# Designing a minibinder against an Amphi-Trp domain-containing protein

The site on this Amphi-Trp domain-containing protein posed a mixed chemical problem. A β-strand offered backbone hydrogen bonds, while the surface around it interspersed nonpolar side chains with charged ones. A binder had to cover the former without stripping water from the latter and leaving them unpaired.

Target sequence: MHGKPSNLTAESYNEQIEQLVALKSALARLDCVETMDINHDENGRIRGRVSLRHGERFYNFNETIVDHPVKIVAVYSDDRTETTPDGTRREAVEVRVLIRET

Starting binder, 78 residues: MKKIKDYELKVYKFKGDSGREFVVASLRKDDRTPRFYFLEDNVDAEDIREALKKFMPDLEEEDIELIVSAVRDFLENN

Predicted starting complex, target first:
Amino acid sequence: MHGKPSNLTAESYNEQIEQLVALKSALARLDCVETMDINHDENGRIRGRVSLRHGERFYNFNETIVDHPVKIVAVYSDDRTETTPDGTRREAVEVRVLIRET
Amino acid sequence: MKKIKDYELKVYKFKGDSGREFVVASLRKDDRTPRFYFLEDNVDAEDIREALKKFMPDLEEEDIELIVSAVRDFLENN
């Protein structure tokens, strides 16, 4: 072994992994999260997609991610579900949240 | 009401239960209405394009740009 790390320092690499693990662990505790596919992109930044059971219940998702260096790019509903102006809604079949590192 | 290809586009504001405000682009076609919610205070054109390409890959680039413009115009006037 040469004793030299790759182009990334061991500390920087570990920090990136810890940030991703911390985010995924926090989201995994939420009842609203059905599935997640969150990874580092080609530039080492967090990017991913989270499927939610019910769209209007992503409040805890928003409050959870505020403690992490990510933002919501978009929330998507592919559905027969409507949210009327008076707040009445039918449940979405599937809701997906697209996130990325800020 | 705007028509983009076969979709009826509506852009409107939505306030969620948490008090967070979103701009919504809905694209109705037949009995389905895909909806895209963007945070009103943190949306840019690239985010809109990314979401449209990822979730509605059948949209052409010119349609995507029309939707981007409609959302940005809505934010500018509201």

All structures and outcomes described here came from computation, so they express the predicted quality of an interface and rest on no experiment.

In the starting model, the binder's fourth strand paired with the target, with backbone hydrogen bonds from binder Thr33, Arg35 and Tyr37 to target Asp79, Ser77 and Val75, respectively. The binder's first helix lay across target Val73 and Leu98. Each design was made from, and compared with, the best sequence so far, called the parent sequence.

## Aromatic residues of the pairing strand

The first design, Phe36Tyr in the binder's fourth strand, was computed to be strongly unfavorable. Phe36 had packed against target Tyr76, but with tyrosine the binder could not be placed reliably. The only addition was a hydroxyl, which may have been costly to bury without a hydrogen-bond partner. The starting sequence remained the parent.

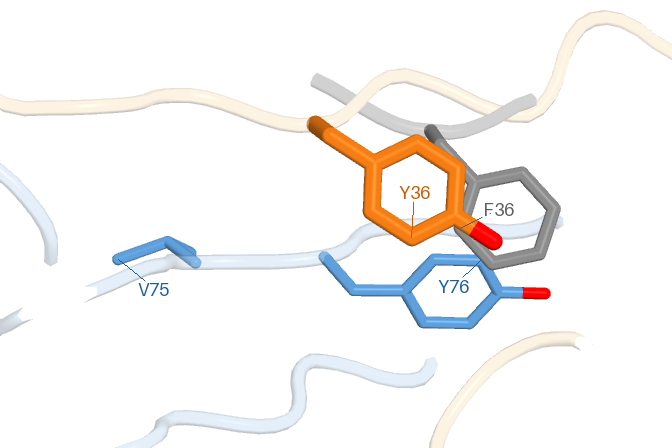
Phe36Tyr beside target Val75 and Tyr76, with the old side chain in gray, the new one in orange and target residues in blue. Only one of the repeated predictions is pictured each time, with dashes for its possible hydrogen bonds; a bond that most other predictions lack is treated as absent in the text.

Phe38Tyr, two residues along on the same face of the strand, was also computed to be strongly unfavorable. The original ring had rested on target Ala74, and the substituted binder had no dependable docking geometry. Alanine's small side chain lets a ring approach closely, perhaps leaving neither room nor water for a hydroxyl.

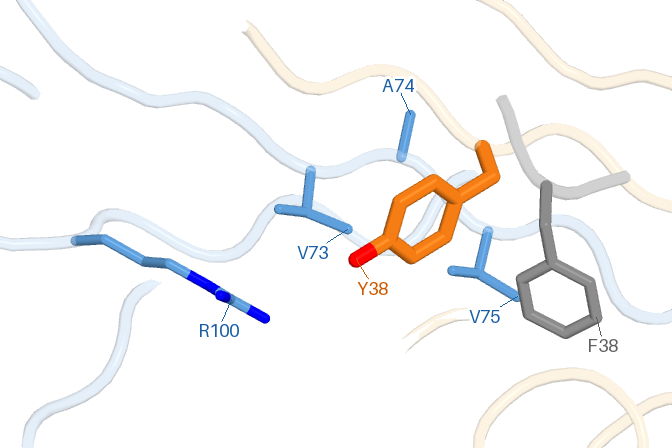
Phe38Tyr with target Val73, Ala74, Val75 and Arg100.

Combining Phe38Tyr with Ala51Asn, in the first helix, gave a design computed to be highly unfavorable. Binder Ala51 had only grazed target Ala74 and Leu98, and again no trustworthy complex emerged. Asparagine did not rescue the tyrosine, but its own effect could not be separated. Neither substitution was kept.

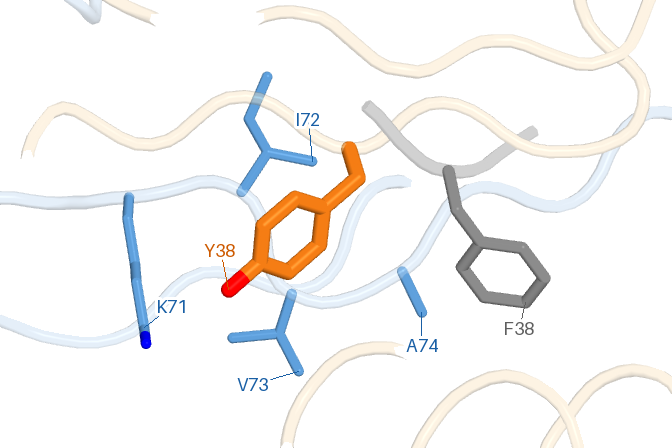
Phe38Tyr in the double substitution, with target Lys71, Ile72, Val73 and Ala74.

## The helix over target Leu98

Lys54Val, in the binder's first helix, was computed to be favorable and entered the parent sequence. Lysine had lain against target Leu98, whereas valine leaned on target Arg49. The salt bridge from binder Asp44 to target Arg100 disappeared, as did the packing of binder Phe55 against Arg49. Removing a positive charge near target Arg47 and Arg49 plausibly outweighed those losses.

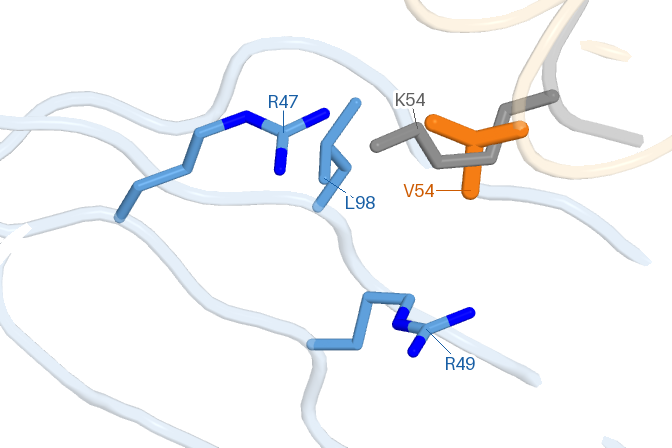
Lys54Val with target Arg47, Arg49 and Leu98.

One helical turn earlier, Glu50Val was computed to be neutral and was not carried forward. Glutamate had formed a salt bridge with target Arg47 and packed against Leu98, while valine scarcely reached either. Binder Asp44 regained its salt bridge with target Arg100, which may have offset the loss.

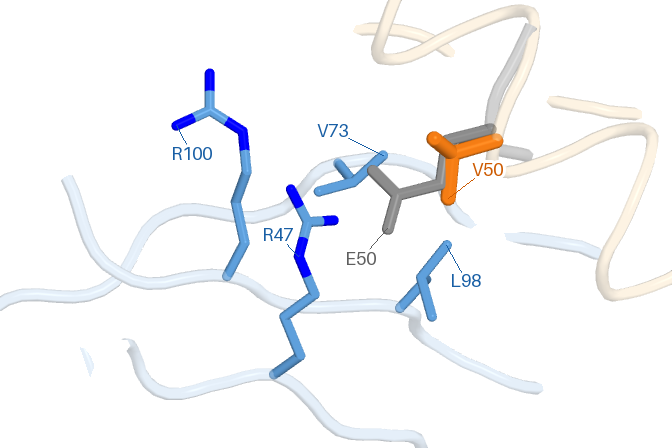
Glu50Val with target Arg47, Val73, Leu98 and Arg100.

The next substitution, Val54Glu, was computed to be favorable. Where valine had only packed against target Arg49, glutamate formed salt bridges with Arg47 and Arg49 and lay against both Arg49 and Leu98. Binder Glu50 also gained a salt bridge to target Arg100. The progression from lysine through valine to glutamate suggested that charge mattered here, with glutamate's methylene groups still supplying nonpolar contact. Glu54 became part of the parent sequence.

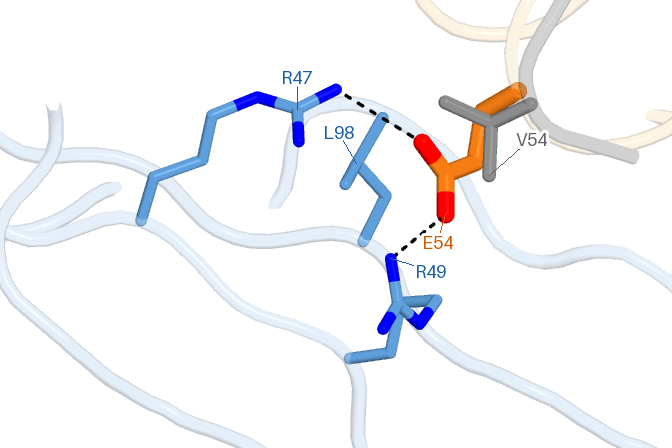
Val54Glu with target Arg47, Arg49 and Leu98.

## The strand along target Ala74 and Tyr76

Back in the pairing strand, Phe36Ile was computed to be strongly unfavorable and was dropped. Isoleucine made only glancing contact with target Ala74, Val75 and Tyr76, in place of the ring's packing against Tyr76. The binder shifted, gaining contacts between its Leu39 and target Ile72 and Val73 but losing others, including the backbone hydrogen bond from its Thr33 to target Asp79. Taken with the tyrosine result, this implied a need for both the reach of a ring and a nonpolar tip.

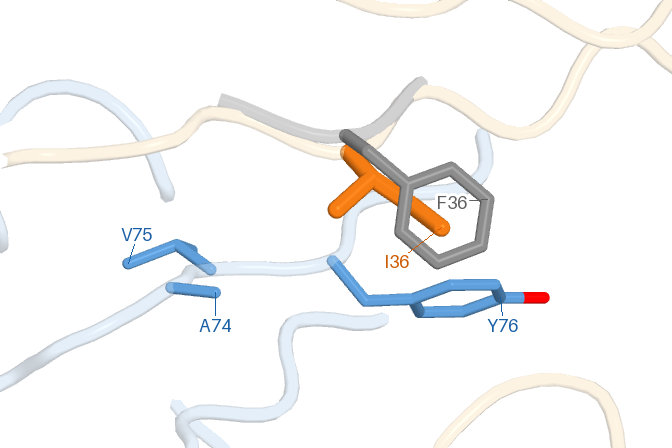
Phe36Ile with target Ala74, Val75 and Tyr76.

Pro34Ile, earlier in that strand, was computed to make little difference, so proline stayed. It had contacted target Tyr76 and Asp78. Isoleucine kept only the Tyr76 contact, while a salt bridge appeared between binder Asp31 and target Arg89. Proline's constrained backbone was apparently not essential.

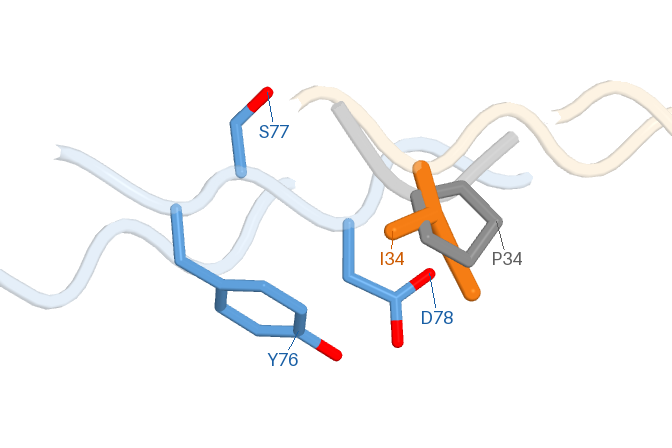
Pro34Ile with target Tyr76, Ser77 and Asp78.

On the parent sequence carrying Glu54, Phe38Tyr was again computed to be strongly unfavorable. The packing of Phe38 against target Ala74 gave way to a complex too uncertain to interpret. Better charge pairing on the helix evidently did not make the hydroxyl tolerable.

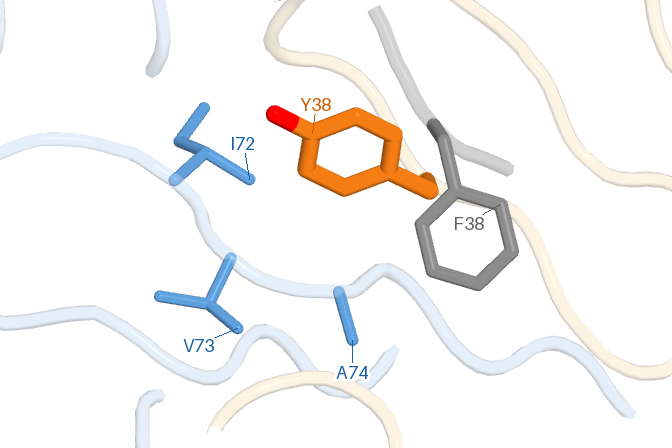
Phe38Tyr with target Ile72, Val73 and Ala74.

## The helix face and the loop near target Tyr59

The charge reversal Glu50Arg in the first helix was computed to be highly unfavorable. Glutamate had bridged target Arg47 and Arg100 and touched Leu98, whereas arginine put a positive charge close to Arg100. The binder moved, its Asp47 lost the salt bridge to target Lys71, and its Asp17 and Ser18 found hydrogen bonds to target Glu63. Since uncharged valine had been tolerated here, albeit in an earlier parent sequence, repulsion seemed a likelier cause than lost salt bridges alone. Glu50 was retained.

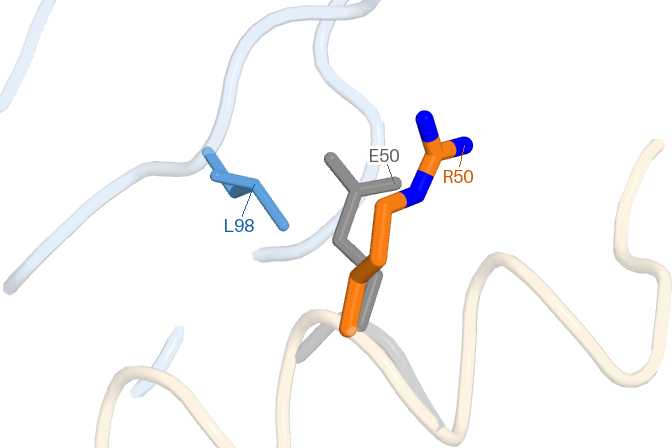
Glu50Arg near target Leu98, with the old binder laid onto the new pose.

Together, Ser18Asp in a binder loop and Phe22Leu in the third strand were computed to be unfavorable and were discarded. Serine had rested against target Tyr59, but aspartate found no lasting partner. Position 22 had no stable target contact in this parent sequence or after the substitution, and binder Glu50 gained packing against target Arg47. The lost loop contact may have mattered, although an effect of leucine on the binder's own fold could not be excluded.

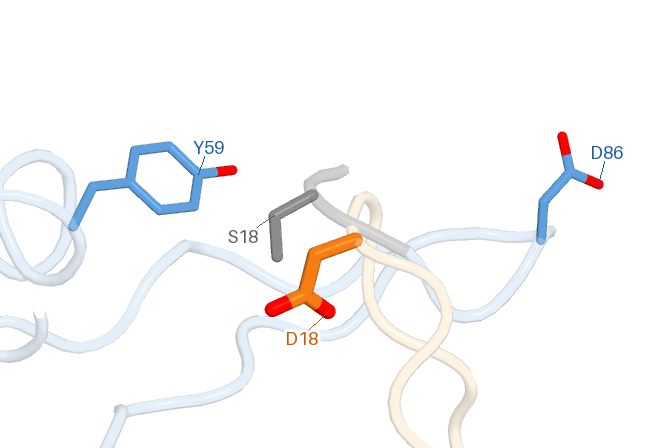
Ser18Asp with target Tyr59 and Asp86.

## Packing positions on the strand and helix

A design with Pro34His and Leu39Phe, both in the pairing strand, was computed to be favorable and became the parent sequence. Histidine gave up proline's contact with target Asp78 but kept the packing against Tyr76 and added a hydrogen bond to it. Leu39 had only brushed target Ile72, whereas the larger phenylalanine packed against both Ile72 and Phe58. The new polar contact, the wider nonpolar coverage or both could have produced the gain, as neither substitution was tried alone.

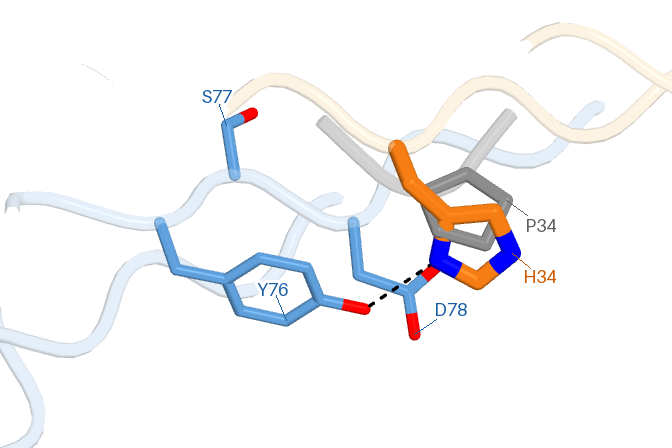
Pro34His with target Tyr76, Ser77 and Asp78.

In the first helix, Ala51Leu was computed to be strongly unfavorable and was not kept. Leucine packed against target Ala74 and Leu98, which alanine had hardly reached. However, binder Phe39 lost target Phe58, binder Asp47 lost its salt bridge to target Lys71, and binder Glu50 came away from Leu98. The extra bulk probably acted as a wedge, adding local contact at the expense of the wider fit.

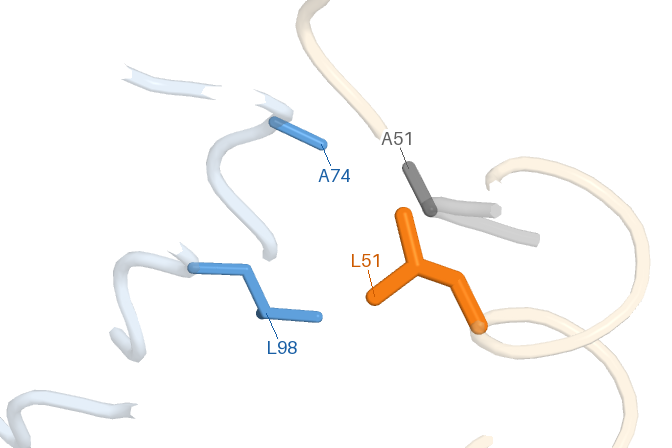
Ala51Leu with target Ala74 and Leu98.

## Positions facing the target's arginines

Asp17Gln, in the binder loop, was computed to be neutral, and the parent sequence stood. Aspartate had formed a salt bridge with target Arg57, while glutamine made no persistent contact. A charge pair between loops may contribute little when water competes for both partners.

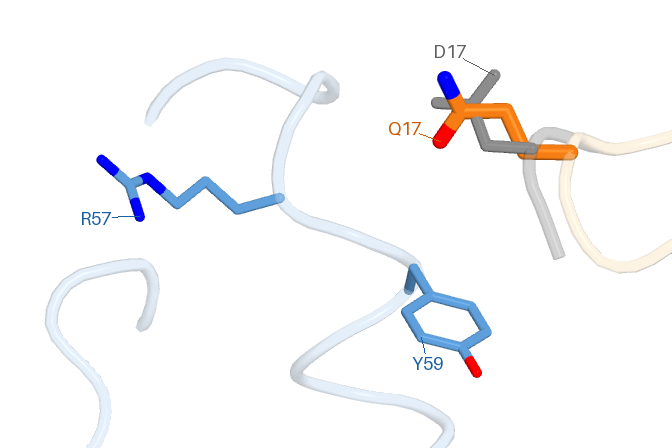
Asp17Gln with target Arg57 and Tyr59.

The paired helix substitutions Glu50Tyr and Glu54Gly were computed to be unfavorable. Tyr50 hydrogen-bonded to target Arg47 and packed against Arg47, Val73 and Leu98, and Gly54 made a backbone hydrogen bond to target Arg49. The salt bridges of both glutamates were gone, however, and glycine also tends to destabilize helices. The cost could not be divided between the substitutions, and neither was adopted.

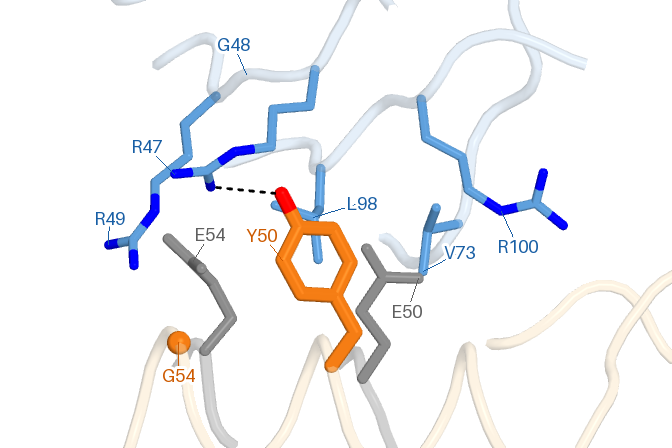
Glu50Tyr and Glu54Gly with target Arg47, Arg49, Val73, Leu98 and Arg100.

As a single substitution, Glu54Tyr was computed to be unfavorable. Tyrosine lay against target Arg47, Arg49 and Leu98 but could not reproduce glutamate's salt bridges to the arginines. As with valine, packing without a negative charge appeared to be the poorer match, and glutamate stayed.

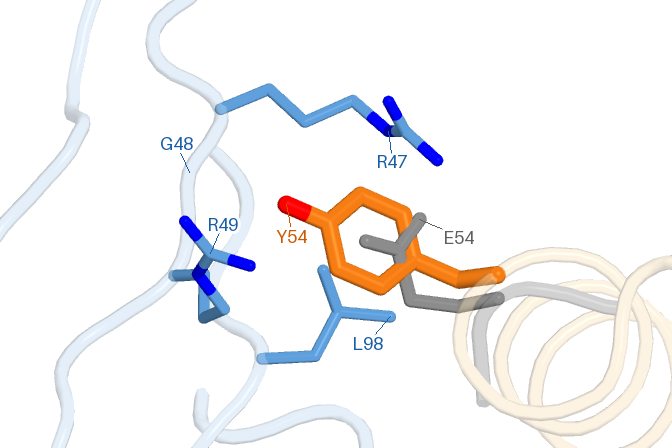
Glu54Tyr with target Arg47, Gly48, Arg49 and Leu98.

## The interface as a whole

The best design carried Pro34His, Leu39Phe and Lys54Glu, and was computed to be far more favorable than the start, with a confidently predicted interface.

Final sequence: MKKIKDYELKVYKFKGDSGREFVVASLRKDDRTHRFYFFEDNVDAEDIREALKEFMPDLEEEDIELIVSAVRDFLENN

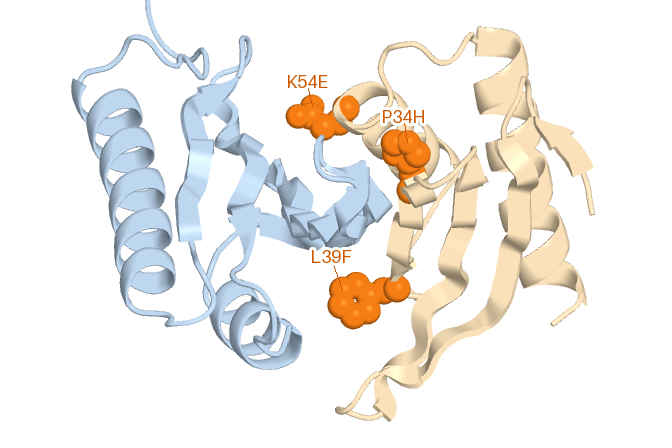
The final complex, with the target in pale blue, the binder in pale orange and side chains that differ from the start as orange spheres.

Against this target, the predictions favored a binder strand paired with the backbone from target Val75 to Thr81, presenting phenylalanines at binder positions 36 and 38 to target Tyr76 and Ala74. Tyrosine at either position, or isoleucine at 36, was strongly disfavored. Binder His34 and Phe39 were favored as a pair, adding a hydrogen bond to target Tyr76 and nonpolar contact with target Phe58 and Ile72.

On the helix, the predictions favored an acidic face, with binder Asp47, Glu50 and Glu54 opposite target Arg47, Arg49, Lys71 and Arg100. The preference for glutamate was clearest at position 54, while position 50 tolerated valine in an earlier parent sequence. The helix features to avoid, according to the models, were positive charge at 50 or 54 and added bulk at 51, where a small alanine appeared to let strand and helix meet the target together.